Biochemist: The target is a DUF4440 domain-containing protein from Streptomyces: MAGSRPERAGPRGSFARFSDRPGRPRSEHAMTAIGEDLNHQVLARAELAVSAFNSGDVATLDRLFAVDAISVQEDGSVLSGPERTKGRAEVLALGPVMTARVLECYVTSDTALLVVDWSIEVDTAEGGPERHSGTALDVLRRRGDDWLYVIDNPYGTQI

The starting nanobody, numbered sequentially along its chain, is: QVQLVESGGALVQPGGSLRLSCAASGFTSSILIMRWYRQAPGKEREWVAAINKVLNSETYEDSVKGRFTISRDDARNTVYLQMNSLKPEDTAVYYCAARALNSDSEDGNLEPYTHWGQGTQVTVSS

In silico complex, binder last:
């Protein structure tokens, strides 16, 4: 009861009043809501990357990466540019099937860090399936309406 | 022209060791997987071991695990099969095969193909 009302809202007279109302400095809520929206955008991007990987769609997968993106290899070496694209095509030519789970997602207004538990299965024929797995640390950068991978680091939790 | 040339086959006593080599030349694009197969007289060709050059892994048929080791020397474009504790049932012609992409492999739409070597004879008998 007590028509309580939130506190503040300016001089009015009555424009305001009220109470009616509502206005609201919602900067804290707005920033929280924006952060949650950005988090969902990044997670959707990660899902698209897995789907493109599993369908062997090299073109779509390449468009998810920034032109200056790097891919960190298991031995710590780094591929960029055409060598990164060639490496990706070589992996996809094996016909792998990926399962991935995002363990952690940290997002700012323009940068994201994903921690992803992943595995791929490759059927190399007579020996049965070959399985590879790791925990990735991936970095994405916001560019306009998109989130692009800039660091693909599938073994990033290894020290 | 693409070639795979196997070498190192020989006659050896049971318990002995051999190292086979498979030298690749003329490939203008990536070799993705190198495999060893063998064919004993009167039998069908069977897979023995593979090295996945893309994922850096090696796999083996169950009967050779622990006895055979596949490895590579990229500088010589050569893959090896080290065979230890050889048994009479290892007697066969050993073939290597390469699964490779065309020179346009960066496109990703190209299908891989398999090229076979001519084979090298391994005979294990007392």
């Amino acid at each position: 009861m007590a028509g309580s009302r939130p506190e503040r809202a300016g001089p009015r007279g009555s424009f305001a009043r009220f109470s009616d109302r509502p206005g609201r400095p919602r900067s804290e809520h707005a920033m929280t809501a924006i952060g949650e929206d950005l988090n969902h955008q990044v997670l959707a991007r990660a899902e698209l990357a897995v789907s493109a990987f599993n369908s062997g769609d090299v073109a779509t997968l390449d468009r998810l990466f920034a032109v200056d993106a790097i891919s960190v290899q298991e031995d710590g070496s780094v591929l960029s540019g055409p060598e990164r694209t060639k490496g990706r095509a070589e992996v996809l030519a094996l016909g792998p099937v990926m399962t991935a789970r995002v363990l952690e997602c940290y997002v700012t207004s323009d940068t994201a860090l994903l921690v992803v538990d992943w595995s791929i299965e490759v059927d190399t024929a007579e020996g049965g399936p070959e399985r590879h797995s790791g925990t990735a640390l991936d970095v994405l950068r916001r560019r306009g309406d998109d989130w692009l991978y800039v660091i693909d680091n599938p073994y990033g939790t290894q020290i | 022209q693409v070639q795979l040339v196997e070498s190192g086959g020989a006659l050896v006593q049971p318990g002995g060791s051999l190292r086979l080599s498979c030298a690749a030349s003329g490939f203008t694009s990536s070799i993705l997987i190198m495999r060893w197969y063998r064919q004993a007289p009167g039998k069908e060709r069977e897979w023995v071991a593979a090295i996945n050059k893309v994922l850096n892994s090696e796999t083996y048929e169950d009967s050779v695990k622990g006895r055979f080791t596949i490895s590579r020397d990229d500088a010589r474009n050569t893959v090896y099969l080290q065979m230890n504790s050889l048994k009479p049932e290892d007697t066969a012609v050993y073939y290597c095969a390469a699964r490779a992409l065309n020179s346009d492999s960066e496109d990703g739409n190209l299908e891989p193909y398999t090229h076979w070597g001519q084979g090298t004879q391994v005979t294990v008998s007392s």

Structural biologist: All structures and outcomes here come from a structural model, so they are plausible predictions, not measurements.

Biochemist: The first candidate carries S29F, at a CDR1 serine with no steady target contact. Suppose this edit is present. Does the nanobody become a poorer binder?

Structural biologist: No, it is predicted to be a better one, and it becomes the reference. F29 makes no lasting contact either. Elsewhere, binder Y37 gains a hydrogen bond to target E126, while binder R35 loses one to the backbone of target T124. The benefit may be indirect, through the loop's shape.

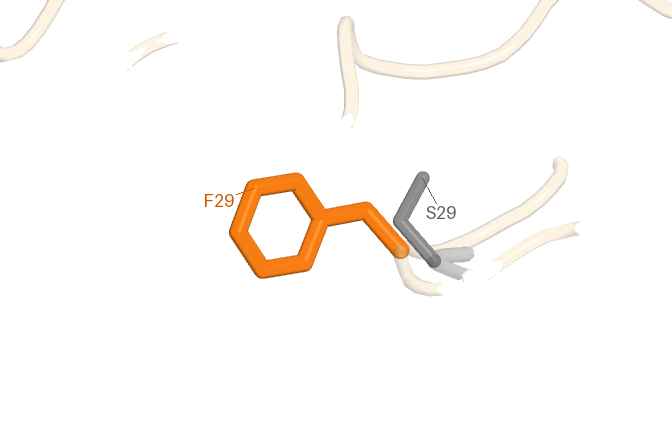
S29F, with the old side chain gray and the new one orange; target residues, blue in close-ups, are too distant to appear here. The close-ups each come from a single predicted structure, whose polar contacts are dashed; the text goes by what most predictions agree on, which may be fewer bonds.

Biochemist: Binder S30 rests against target E90 and hydrogen-bonds to it. Does S30W improve recognition?

Structural biologist: No, predicted recognition worsens sharply, with no reliable binding arrangement. Tryptophan removes a small hydroxyl suited to the carboxylate and probably crowds the target helix.

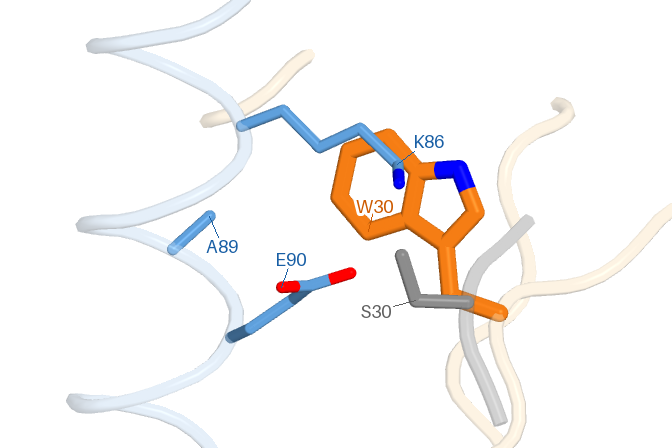
S30W beside target K86, A89 and E90.

Biochemist: In CDR2, L55 packs against target L94, I120 and H132. Which direction does binding move with L55H?

Structural biologist: Steeply downward in the prediction, and the nanobody's placement becomes uncertain. A polar imidazole is probably a poor substitute for leucine on this largely hydrophobic patch.

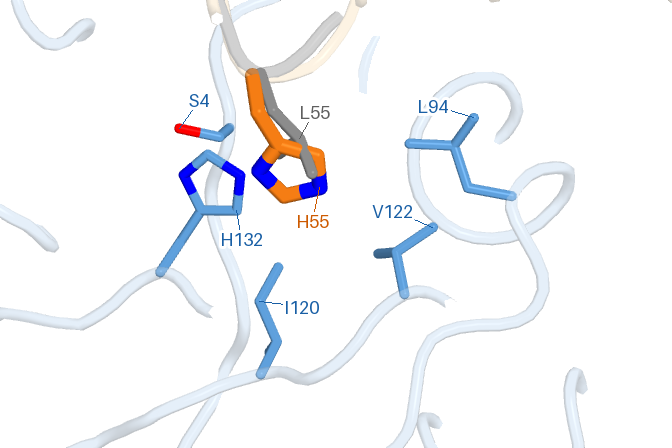
L55H laid onto the reference pose, near target L94, I120, V122 and H132.

Biochemist: Binder V54 sits against target E90, V91 and L94. Would V54Y make a poorer binder?

Structural biologist: Yes, a far poorer one is predicted, without a dependable complex. Valine lies close against the helix, where a long phenolic side chain may not fit.

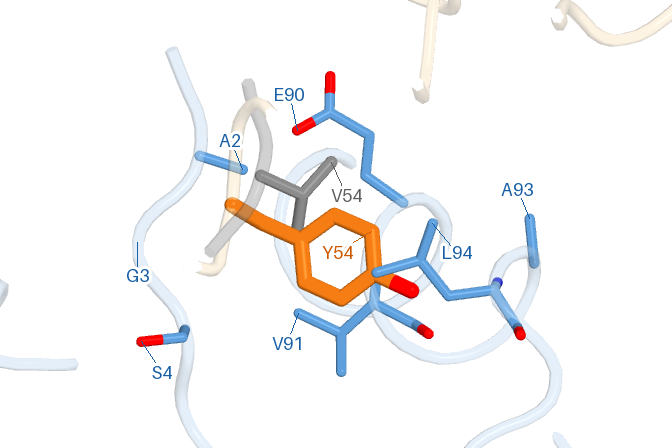
V54Y laid onto the reference pose, near target E90, V91, A93 and L94.

Biochemist: Does V54W, replacing the same helix-contacting valine, confer better recognition?

Structural biologist: No, modelled recognition is much worse, and no clear pose emerges. Both aromatics fare badly, which suggests that space here is limited.

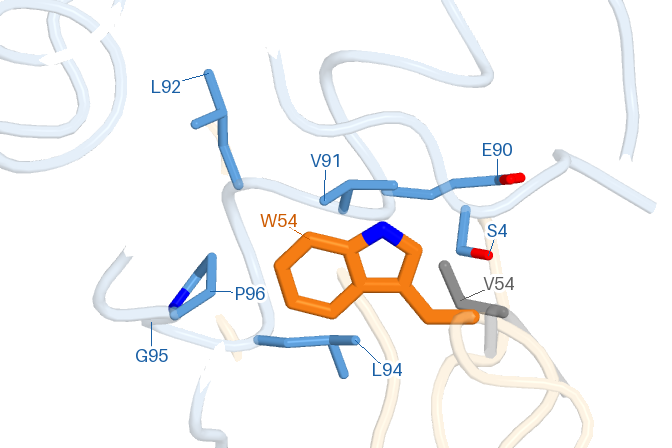
V54W laid onto the reference pose, near target E90, V91, L92 and L94.

Biochemist: In CDR3, P112 only grazes target A93. Which way does binding go with P112F?

Structural biologist: Far downward, the model predicts, leaving no trustworthy contacts to inspect. The bulky ring may disturb the loop or obstruct its approach to the helix.

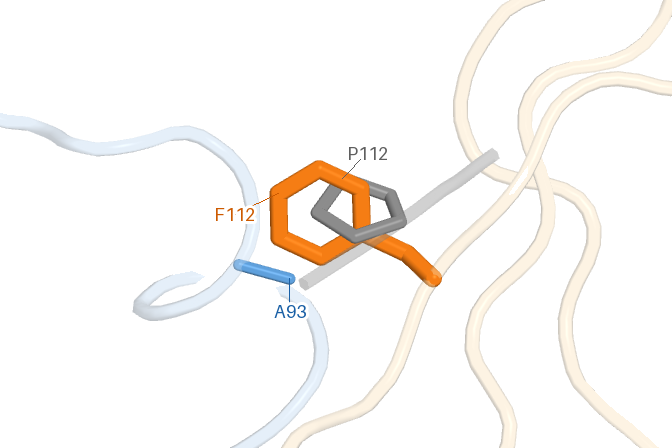
P112F beside target A93.

Biochemist: Suppose L55T replaces the leucine that meets target L94, I120 and H132. Is that candidate a poorer binder?

Structural biologist: Yes, much poorer by prediction, with no settled placement. Threonine is shorter and more polar. Taken with histidine, it suggests that this patch needs leucine's nonpolar surface and reach.

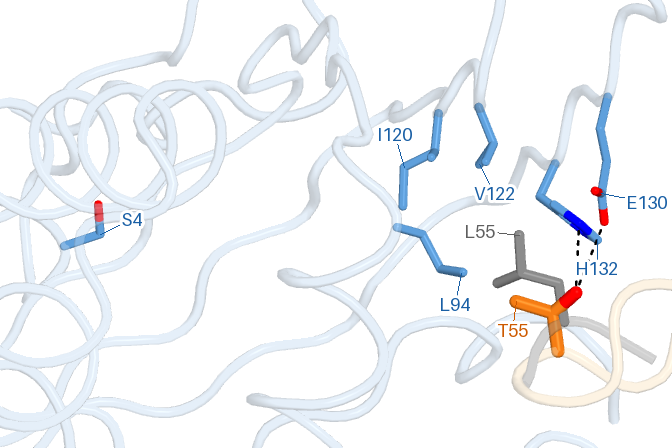
L55T near target L94, I120, V122 and H132.

Biochemist: In CDR1, L32 lies against target E90, A93 and L94. Does L32F improve recognition?

Structural biologist: No, computed recognition falls a long way, and the pose is unresolved. Phenylalanine is still hydrophobic, so its broad, rigid shape is the likelier problem.

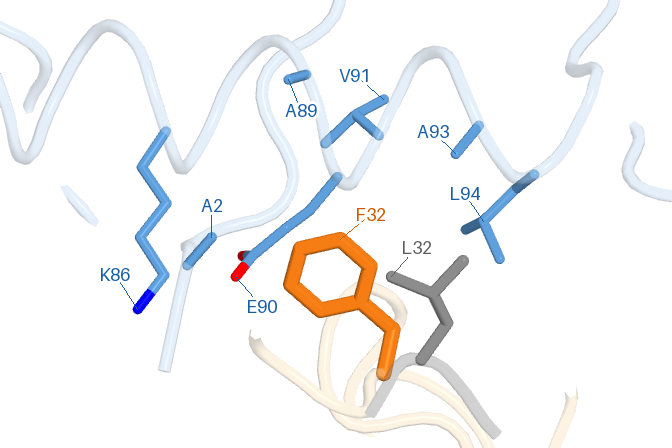
L32F laid onto the reference pose, near target E90, A93 and L94.

Biochemist: In the reference, N52 of CDR2 just brushes target L94 and E130. Where does binding move with N52M?

Structural biologist: Sharply downward in the model, with no convincing complex. Such light contacts hardly explain the loss, though the short polar amide may help organize CDR2 in a way methionine cannot.

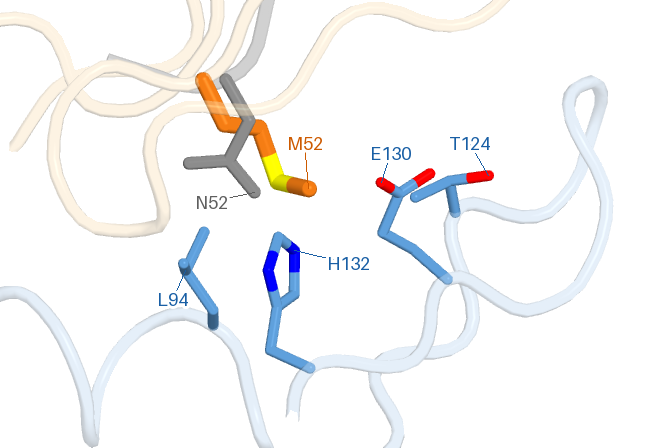
N52M near target L94, T124, E130 and H132.

Biochemist: Also in CDR2, S57 hydrogen-bonds to target E130. Would S57D leave a poorer binder?

Structural biologist: Yes, a much poorer one is expected, and its position is uncertain. Aspartate replaces a hydrogen-bond donor with a negative charge, which probably repels the glutamate.

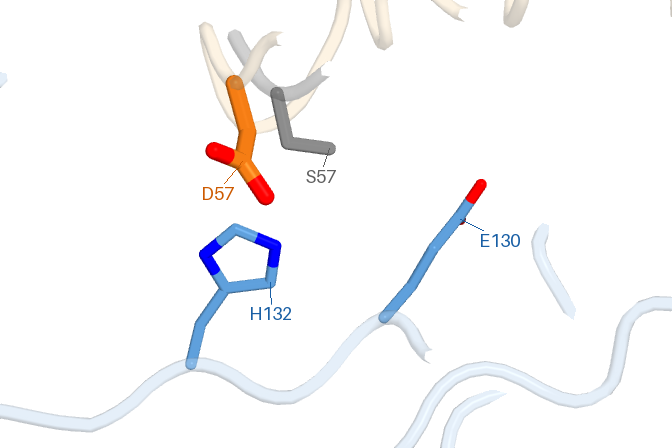
S57D beside target E130 and H132.

Biochemist: Binder P112 still has only its glancing contact with target A93. Does P112T improve recognition?

Structural biologist: Yes, predicted recognition improves greatly, and the reference now carries S29F and P112T. T112 itself still only skims A93. However, binder R35 regains its hydrogen bond to the target T124 backbone, binder R99 gains one to the target A93 backbone, and binder L110 now packs against target L92. Threonine may release proline's constraint without phenylalanine's bulk, letting CDR3 settle onto the helix.

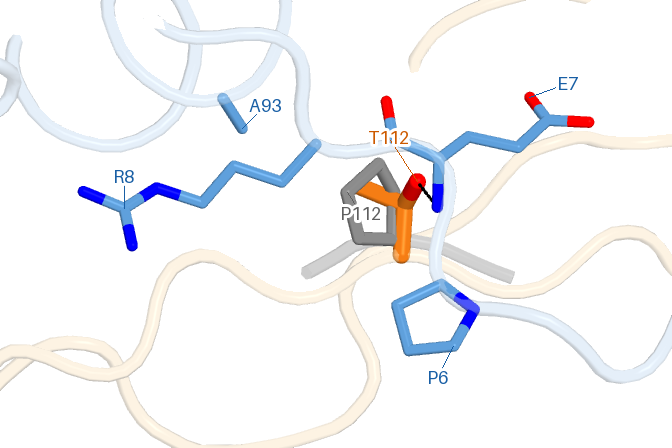
P112T near target P6, E7, R8 and A93.

Biochemist: Which direction does binding move with R99I, replacing that CDR3 arginine bonded to the target A93 backbone?

Structural biologist: Predicted binding drops steeply, and no reliable pose remains. Isoleucine's side chain has neither arginine's reach nor its hydrogen-bond donors, so the loop probably loses an anchor.

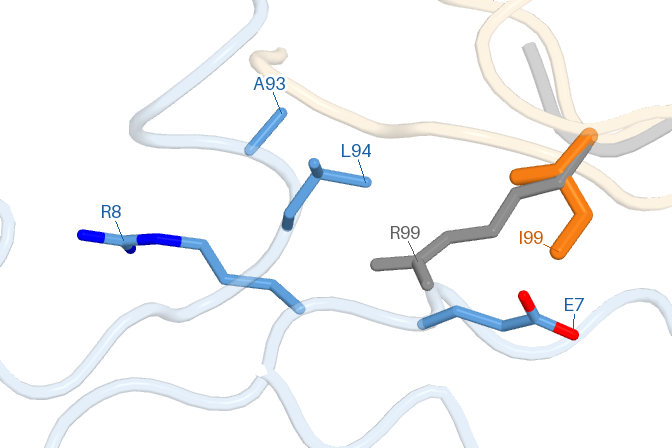
R99I laid onto the reference pose, near target E7, R8, A93 and L94.

Biochemist: In CDR3, L110 nestles among target V58, A89, L92 and A93. Suppose L110Y is present. Is the binder poorer?

Structural biologist: Yes, far poorer in the prediction, and the nanobody shifts. Y110 instead lies against target V50 and S51, with a backbone-to-backbone hydrogen bond to target A100, while binder R35 loses its bond to target T124. Tyrosine may be too large or polar for the original hydrophobic patch, and the new contacts apparently do not compensate.

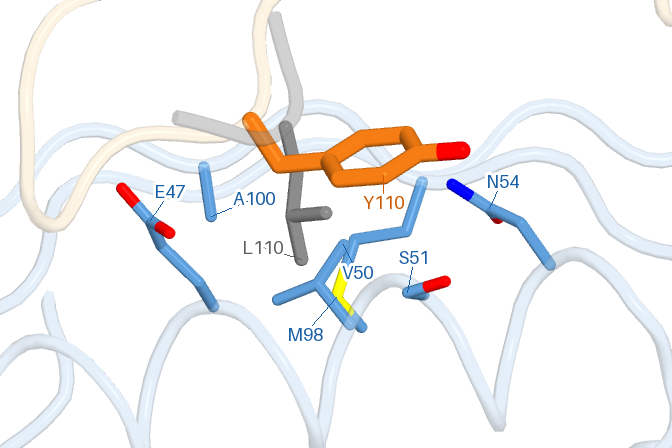
L110Y with the reference binder laid onto the new pose, near target V50, S51 and A100.

Biochemist: Framework R35 hydrogen-bonds to the target T124 backbone and leans on target E126. Does R35Y confer improved recognition?

Structural biologist: Yes, modelled recognition improves, and the edit joins the reference. Y35 keeps the backbone hydrogen bond but not the packing against E126. The contacts alone do not explain the gain; perhaps the stiffer tyrosine presents its donor with less flexibility to lose on binding.

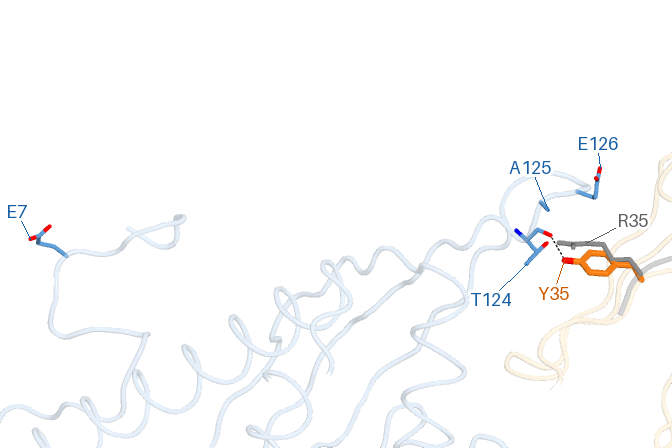
R35Y near target T124, A125 and E126.

Biochemist: In this reference, binder L55 touches target V122 as well as L94, I120 and H132. Which way does L55H move binding here?

Structural biologist: Far downward again in the model, with no dependable placement. The edits elsewhere do not seem to relax this patch's preference for a nonpolar partner.

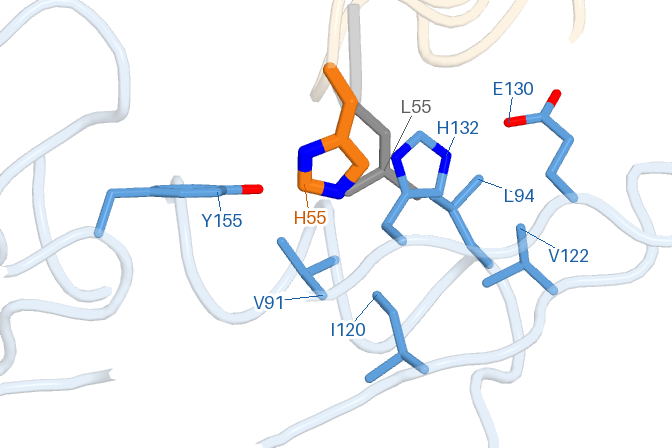
L55H laid onto the reference pose, near target V91, L94, I120, V122 and H132.

Biochemist: Binder N52 now hydrogen-bonds to target E130. Would N52R make a poorer binder?

Structural biologist: Yes, a far poorer one is predicted, with no well-defined complex. Arginine could in principle pair with glutamate, but like methionine it may be too long for this position.

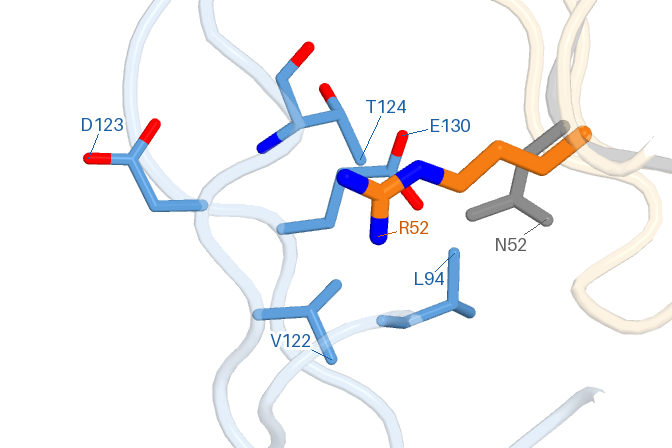
N52R laid onto the reference pose, near target L94, V122, T124 and E130.

Biochemist: Which candidate is best overall?

Structural biologist: The one combining S29F, R35Y and P112T. It is predicted to bind far better than the start, with a confidently modelled interface: QVQLVESGGALVQPGGSLRLSCAASGFTFSILIMYWYRQAPGKEREWVAAINKVLNSETYEDSVKGRFTISRDDARNTVYLQMNSLKPEDTAVYYCAARALNSDSEDGNLETYTHWGQGTQVTVSS

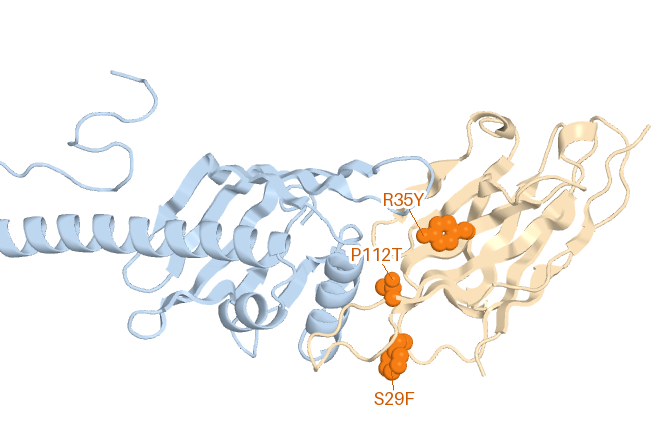
The whole final complex, with the target pale blue, the binder pale orange and side chains that differ from the start as orange spheres.

Biochemist: What does this target want from a binder?

Structural biologist: The predictions favor aliphatic side chains around the target helix from A89 to L94. Binder L32, I33 and V54 gather around target L94, binder L55 bridges from there to the strands, and binder L110 covers target V58, A89, L92 and A93. They also favor small, neutral donors beside the glutamates: binder S30 for target E90, and binder N52 and S57 for target E130.

Longer donors supply further anchors, with binder R99 and Y35 reaching the target backbone at A93 and T124, and binder Y37 bonding to target E126. Phenylalanine at binder position 29 and threonine at 112 appear to help indirectly. On the binder, the predictions argue against bulky aromatics at 30, 32, 54, 110 and 112, polar replacements at 55, long side chains at 52, a negative charge at 57 and losing the donor at 99.